The target is a thiamine-binding protein domain-containing protein from Hyphomicrobiales.

Target sequence: MRVSADLCIVPMGVGPSVSPYVREIKGIIESSGLTATMHPNGTNIEGELSEICALAERCEARLAELGVQRTFFTLIFSTRRDKDQSMADKLAAVS

Starting nanobody, numbered sequentially along its chain: DVQLQASGGGSVQAGGSLRLSCVASQNIEDAFFLGWYRQVPGSQRERVALIYNGEPEYAGSVEGRFTISRDNAKNSIYLQMNNLKPEDSAVYYCRALLPLWYWGQGTQVTVSS

All structures and changes in binding described here were computed, not measured.

## Round 1: Three aromatic swaps

Phe32His, Tyr52Phe and Trp101Phe together weakened predicted affinity relative to the starting design, which remained the baseline. In that design, Phe32 of CDR1 lay against target Glu57, Arg58 and Ala61. Tyr52 of CDR2 covered target Cys53 and Ala54 and hydrogen-bonded to target Glu57. Trp101 of CDR3 rested on target Ser31, Ser32 and Glu51, with a backbone hydrogen bond to that Ser31.

The variant could not be placed reliably on the target. Losing the tyrosine hydroxyl or shrinking the other rings could each have contributed.

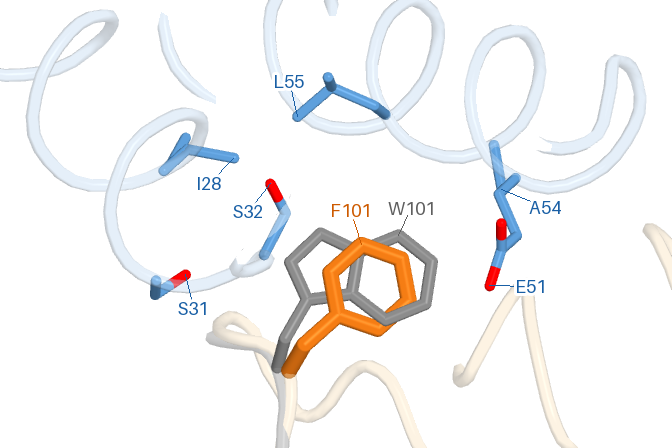
Trp101Phe overlaid on the baseline pose near target Ser31, Ser32 and Glu51, with the old side chain gray, the new one orange and target residues blue. Each close-up shows one of several predicted models, with close polar atoms joined by dashes; the text goes by what most predictions agree on, which may be fewer bonds.

## Round 2: Positions 33, 100 and 101

Phe33Gln, Leu100Ser and Trp101Phe made the nanobody a poorer predicted binder than the baseline. Phe33 of CDR1 had sat on target Ser50, Glu51 and Ala54, while Leu100 of CDR3 met Ile28 and Ser31 on another target helix. No dependable pose emerged. Polar replacements would plausibly bury these surfaces less favorably, although their effect cannot be separated from that of the smaller ring at 101.

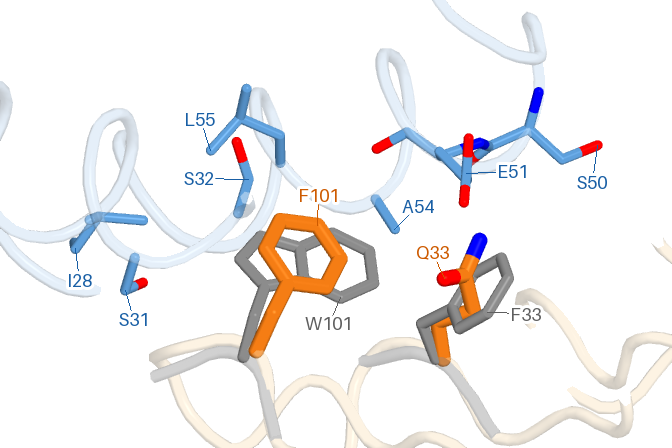
Trp101Phe and Phe33Gln overlaid on the baseline pose, near target Ser31, Ser32, Ser50, Glu51 and Ala54.

## Round 3: Histidine at 52

In the Tyr52His variant, modelled binding was weaker than in the baseline. Its pose was uncertain, but this single mutation showed that the tyrosine mattered in its own right. Histidine is also aromatic and can hydrogen-bond, yet it may be too short to cover target Cys53 and Ala54 while reaching target Glu57.

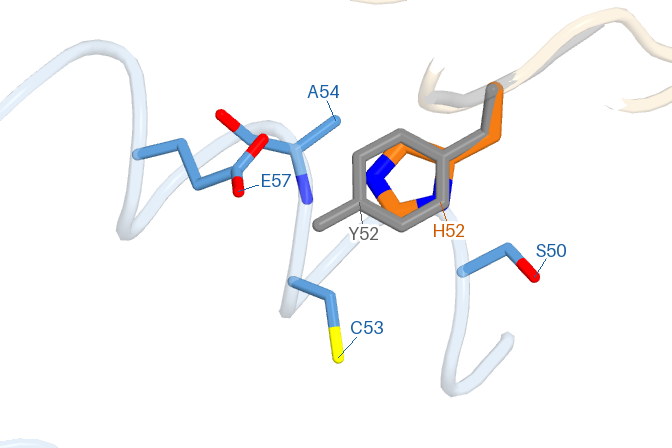
Tyr52His overlaid on the baseline pose beside target Ser50, Cys53, Ala54 and Glu57.

## Round 4: Branched side chains at 52 and 101

Tyr52Leu with Trp101Thr lowered the computed affinity. Both mutations removed broad rings from the interface, and the model settled on no clear binding mode. Leucine cannot reproduce the tyrosine's hydrogen bond to target Glu57, and threonine offers much less surface to target Ser31, Ser32 and Glu51. Either loss might have been responsible.

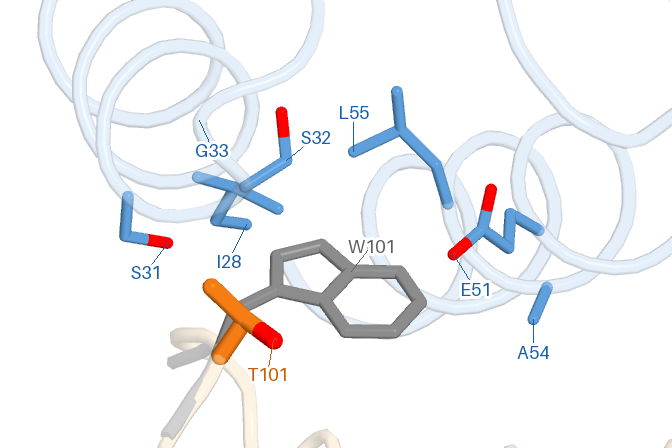
Trp101Thr overlaid on the baseline pose near target Ser31, Ser32 and Glu51.

## Round 5: Positions 95 and 100 in CDR3

Arg95Asn and Leu100Phe gave a binder predicted to be superior to the baseline, and both were carried forward. Arg95 had formed a salt bridge with target Glu51 and a hydrogen bond to the backbone of target Ser32, whereas Asn95 made no persistent contact. Phe100 kept the leucine's contacts with target Ile28 and Ser31 and extended to Gly27.

Elsewhere, framework Trp103 gained a hydrogen bond to the backbone of target Ser31, while binder Phe33, Tyr52 and Trp101 lost packing against target Ser50, Glu57 and Glu51, respectively. The salt bridge was evidently dispensable in this setting, but neither mutation can be credited alone.

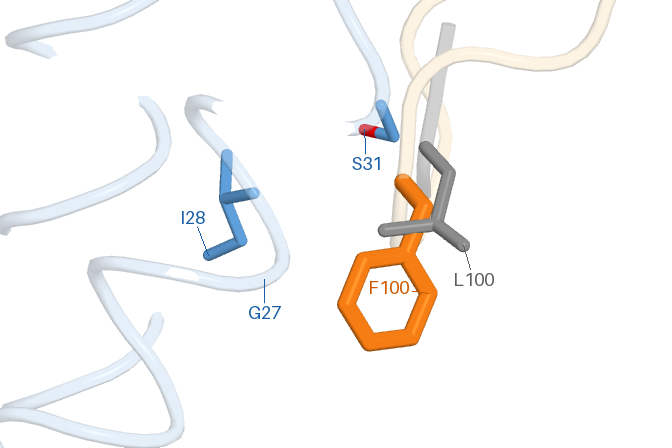
Leu100Phe beside target Gly27, Ile28 and Ser31.

## Round 6: Aspartate at 99

With Pro99Asp, predicted binding was far stronger, and this variant became the baseline. Both old and new residues hydrogen-bonded to target Arg58 through the CDR3 backbone, and binder Phe33 regained its contact with target Ser50. That hardly explains so large a gain. A negative charge near the arginine may have helped, or removing the proline may have let the loop settle more comfortably.

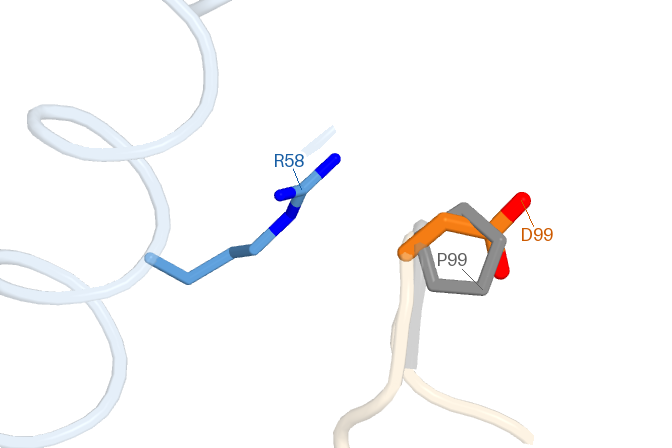
Pro99Asp beside target Arg58.

## Round 7: Related side chains at 32, 52 and 99

Phe32Trp, Tyr52Phe and Asp99Asn reduced the expected affinity, so the baseline stood. Trp32 touched the same target residues as before, Glu57, Arg58 and Ala61, and Asn99 preserved the backbone hydrogen bond to target Arg58. Phe52 still covered target Ser50, Cys53 and Ala54, but now leaned on target Glu57 without hydrogen-bonding to it. The missing hydroxyl and the lost charge at 99 are reasonable suspects, though the bulkier tryptophan cannot be excluded.

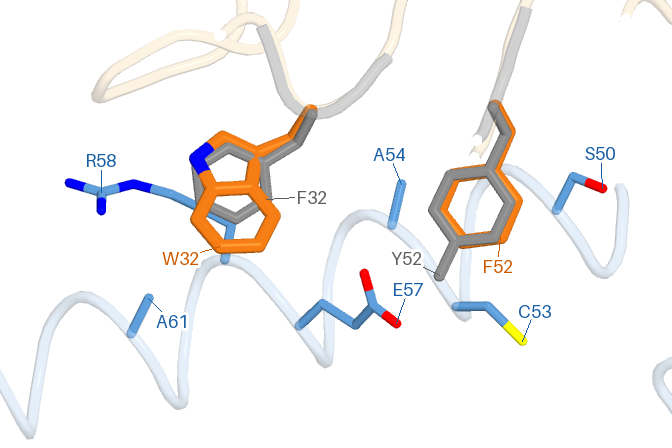
Tyr52Phe and Phe32Trp with target Cys53, Ala54, Glu57, Arg58 and Ala61.

## Round 8: Tyrosine at 32, glutamate at 52

Phe32Tyr and Tyr52Glu left the nanobody far inferior to the baseline in predicted binding. Both original residues had contacted target Glu57, and no trustworthy pose was found for their replacements. Glutamate at 52 would remove the ring and bring a negative charge toward that acidic residue. Repulsion is therefore plausible, although the added hydroxyl at 32 was not tested separately.

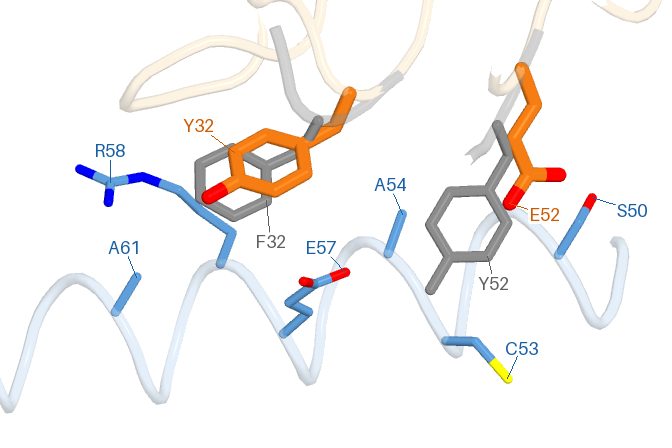
Phe32Tyr and Tyr52Glu with target Cys53, Ala54, Glu57 and Arg58.

## Round 9: Arginine at 52

In the Tyr52Arg variant, computed binding was far weaker than in the baseline. Arginine might seem a natural partner for target Glu57, but the complex could not be modelled with confidence. Complementary charge apparently could not replace a rigid ring that lay over target Ser50, Cys53 and Ala54 and held a hydroxyl in position.

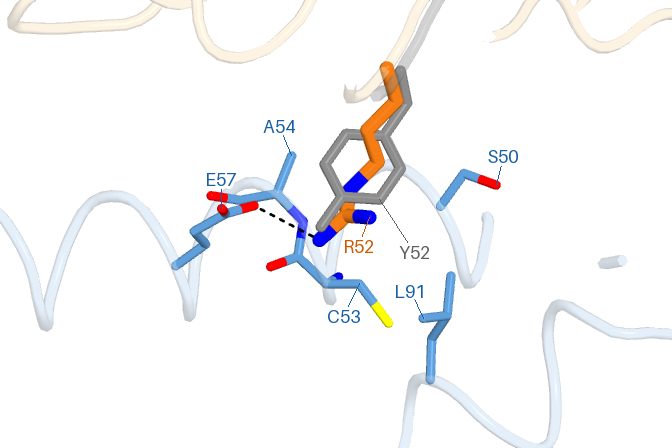
Tyr52Arg with target Ser50, Cys53, Ala54 and Glu57.

## Round 10: Three aliphatic side chains

Phe32Val, Tyr52Ile and Asp99Leu sharply weakened predicted affinity. Together they took two rings off the target helix bearing Ala54 and Glu57, deleted the tyrosine hydroxyl and removed the charge near target Arg58. The new contacts could not be established, but hydrophobicity alone seems insufficient across these positions.

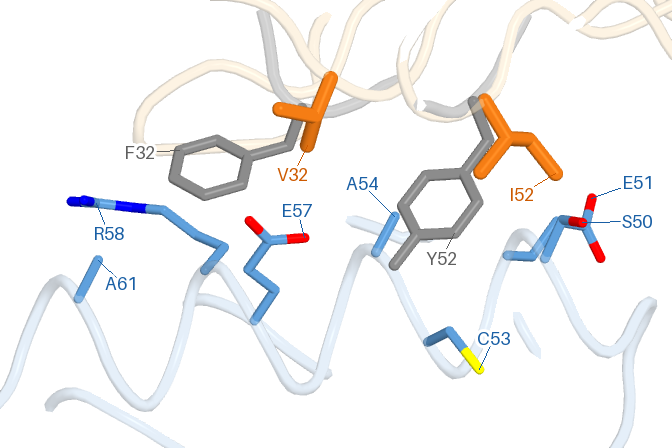
Tyr52Ile and Phe32Val overlaid on the baseline pose near target Cys53, Ala54, Glu57 and Arg58.

## Round 11: Phenylalanines at 97 and 98

Leu97Phe and Leu98Phe produced a much poorer predicted binder than the baseline. In CDR3, Leu97 had nestled against target Ala54 and Arg58, while the backbone of Leu98 hydrogen-bonded to that arginine. The larger rings may have crowded the helix or distorted the loop, though without a reliable pose this remains an inference.

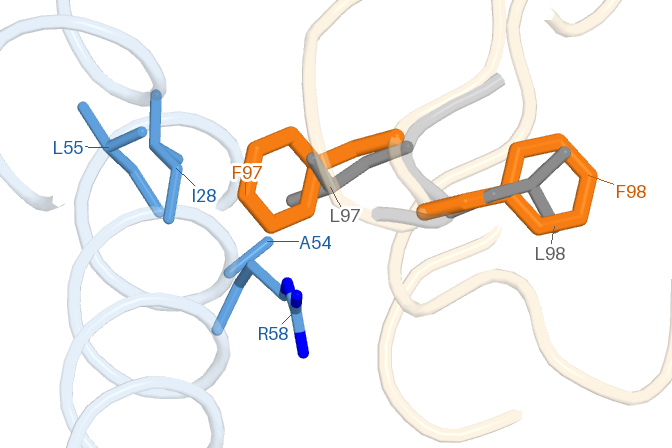
Leu97Phe and Leu98Phe overlaid on the baseline pose near target Ile28, Ala54, Leu55 and Arg58.

## Round 12: Isoleucine at 97

With Leu97Ile alone, modelled binding was far weaker than in the baseline, and the pose was again unresolved. Isoleucine matches leucine in size and is similarly hydrophobic, but it branches closer to the backbone. This suggests that the fit against target Ala54 and Arg58, or the loop conformation supporting it, depended on leucine's particular shape.

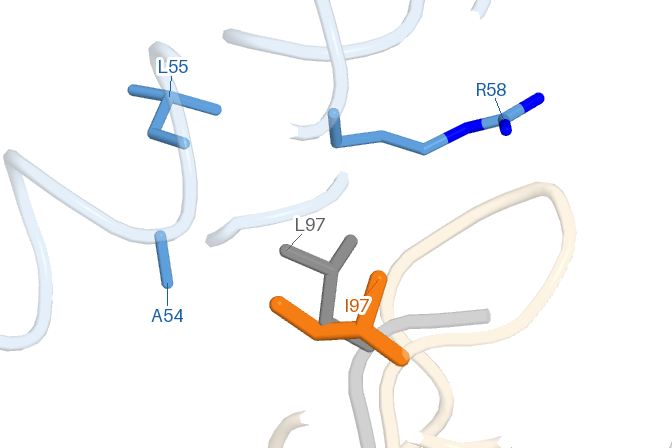
Leu97Ile with target Ala54, Leu55 and Arg58.

## Round 13: A mutation in each CDR

Phe32Met, Asn53Ser and Phe100Leu improved predicted affinity, and all three entered the baseline. The flexible Met32 kept contact with target Glu57 and Arg58 while trading Ala61 for Ala54. Binder residue 53 had no lasting target contact before or after. Restoring Leu100 gave up target Gly27 but retained Ile28 and Ser31.

Binder Trp101 also picked up target Ala54, and Trp103 picked up target Ser32, while Phe33 lost target Ser50. Methionine may have allowed a snugger fit, but its contribution was not isolated. The phenylalanine from round 5 was evidently not essential here.

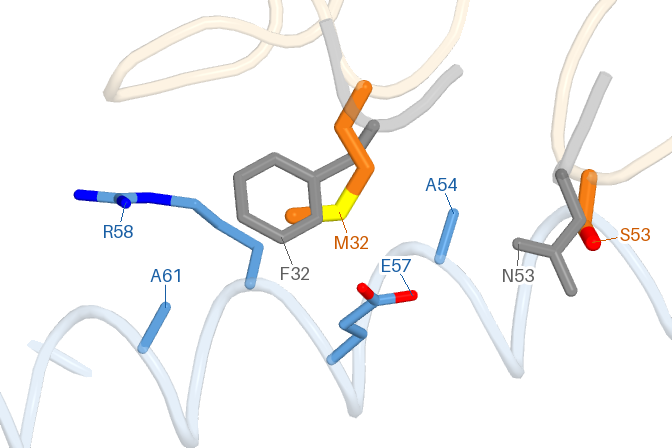
Phe32Met and Asn53Ser with target Ala54, Glu57, Arg58 and Ala61.

## Round 14: Positions 33, 52 and 99

Phe33Leu, Tyr52Arg and Asp99Thr made the design inferior to the new baseline in computed binding. Leu33 still met target Glu51 and Ala54, and Thr99 kept the backbone hydrogen bond to target Arg58. Arg52 covered the same residues as the tyrosine, but exchanged hydrogen bonds to target Glu57 and the Cys53 backbone for a salt bridge with that glutamate. Binder Trp101 shifted from target Ala54 to Glu51 and Leu55.

The salt bridge thus did not make up for the combined changes, consistent with the preference for tyrosine in round 9.

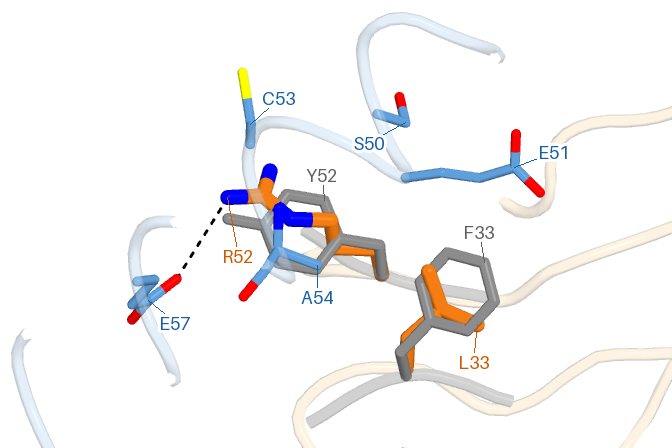
Tyr52Arg and Phe33Leu with target Ser50, Glu51, Cys53, Ala54 and Glu57.

## Round 15: Arginine at 33

In the Phe33Arg variant, predicted binding was far weaker than in the baseline. The phenylalanine had rested on target Glu51 and Ala54, and the variant yielded no convincing pose. Despite the nearby glutamate, this site seems to favor nonpolar packing, perhaps because burying a charge costs more than pairing it returns.

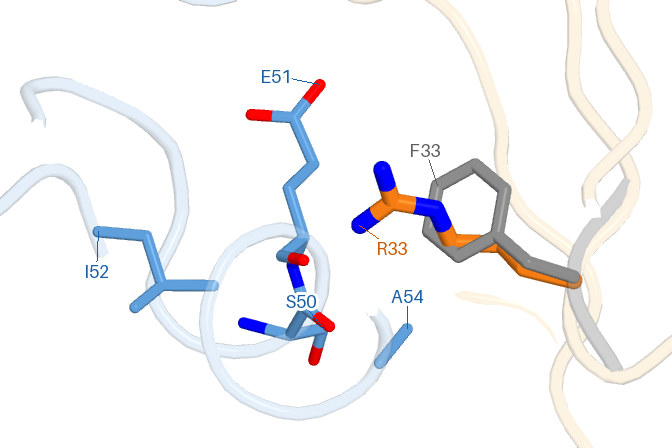
Phe33Arg overlaid on the baseline pose near target Ser50, Glu51 and Ala54.

## Round 16: Positions 33, 98 and 100

Phe33Tyr, Leu98Pro and Leu100Asn greatly reduced the expected affinity and were not kept. The binding geometry was uncertain, and each mutation had a possible cost. Tyrosine added a hydroxyl near target Glu51 and Ala54, proline constrained a backbone that had bonded to target Arg58, and asparagine offered a polar group to target Ile28.

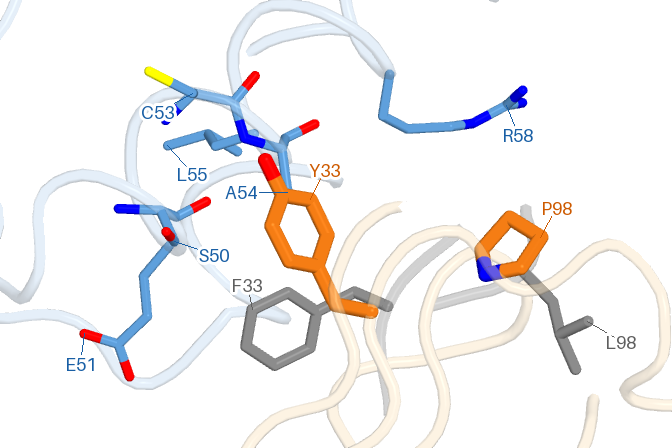
Phe33Tyr and Leu98Pro overlaid on the baseline pose near target Glu51, Ala54 and Arg58.

## What the predictions favor

The best design came from round 13. It carried Phe32Met, Asn53Ser, Arg95Asn and Pro99Asp, had a confidently modelled interface, and was predicted to bind far better than the starting nanobody.

Final sequence: DVQLQASGGGSVQAGGSLRLSCVASQNIEDAMFLGWYRQVPGSQRERVALIYSGEPEYAGSVEGRFTISRDNAKNSIYLQMNNLKPEDSAVYYCNALLDLWYWGQGTQVTVSS

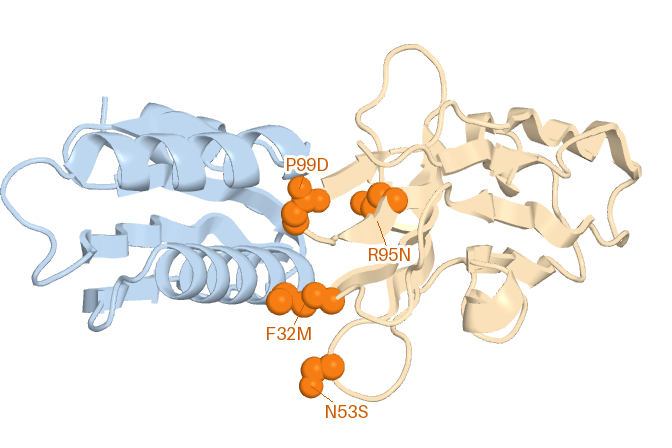
The final complex, with the target pale blue, the binder pale orange and side chains that differ from the start as orange spheres.

Along the target helix bearing Ser50 to Arg58, the predictions favor closely fitted, largely nonpolar binder side chains: methionine or phenylalanine at 32, phenylalanine at 33, leucine at 97, and tyrosine at 52 for both its ring and its hydroxyl. Single mutations support the last three choices. Near target Arg58, they favor aspartate at binder position 99, with the backbone at 98 and 99 free to accept hydrogen bonds.

Around target Ile28, Ser31 and Ser32, the favored designs had leucine or phenylalanine at 100 and tryptophans at 101 and 103, with asparagine at 95. This evidence is less direct, since 95, 100 and 101 changed only in combinations and 103 never changed. Also untested were the binder's Tyr37 hydrogen bond to target Glu51, its Arg47 salt bridge to target Glu48, and its Leu50 and Glu57 contacts with target Ser50.

The predictions argue against replacing the rings at 33 and 52 with charged residues, even where a salt bridge looks available, and against changing the branching at 97. More tentatively, they disfavor a polar residue at 100 or a smaller side chain at 101.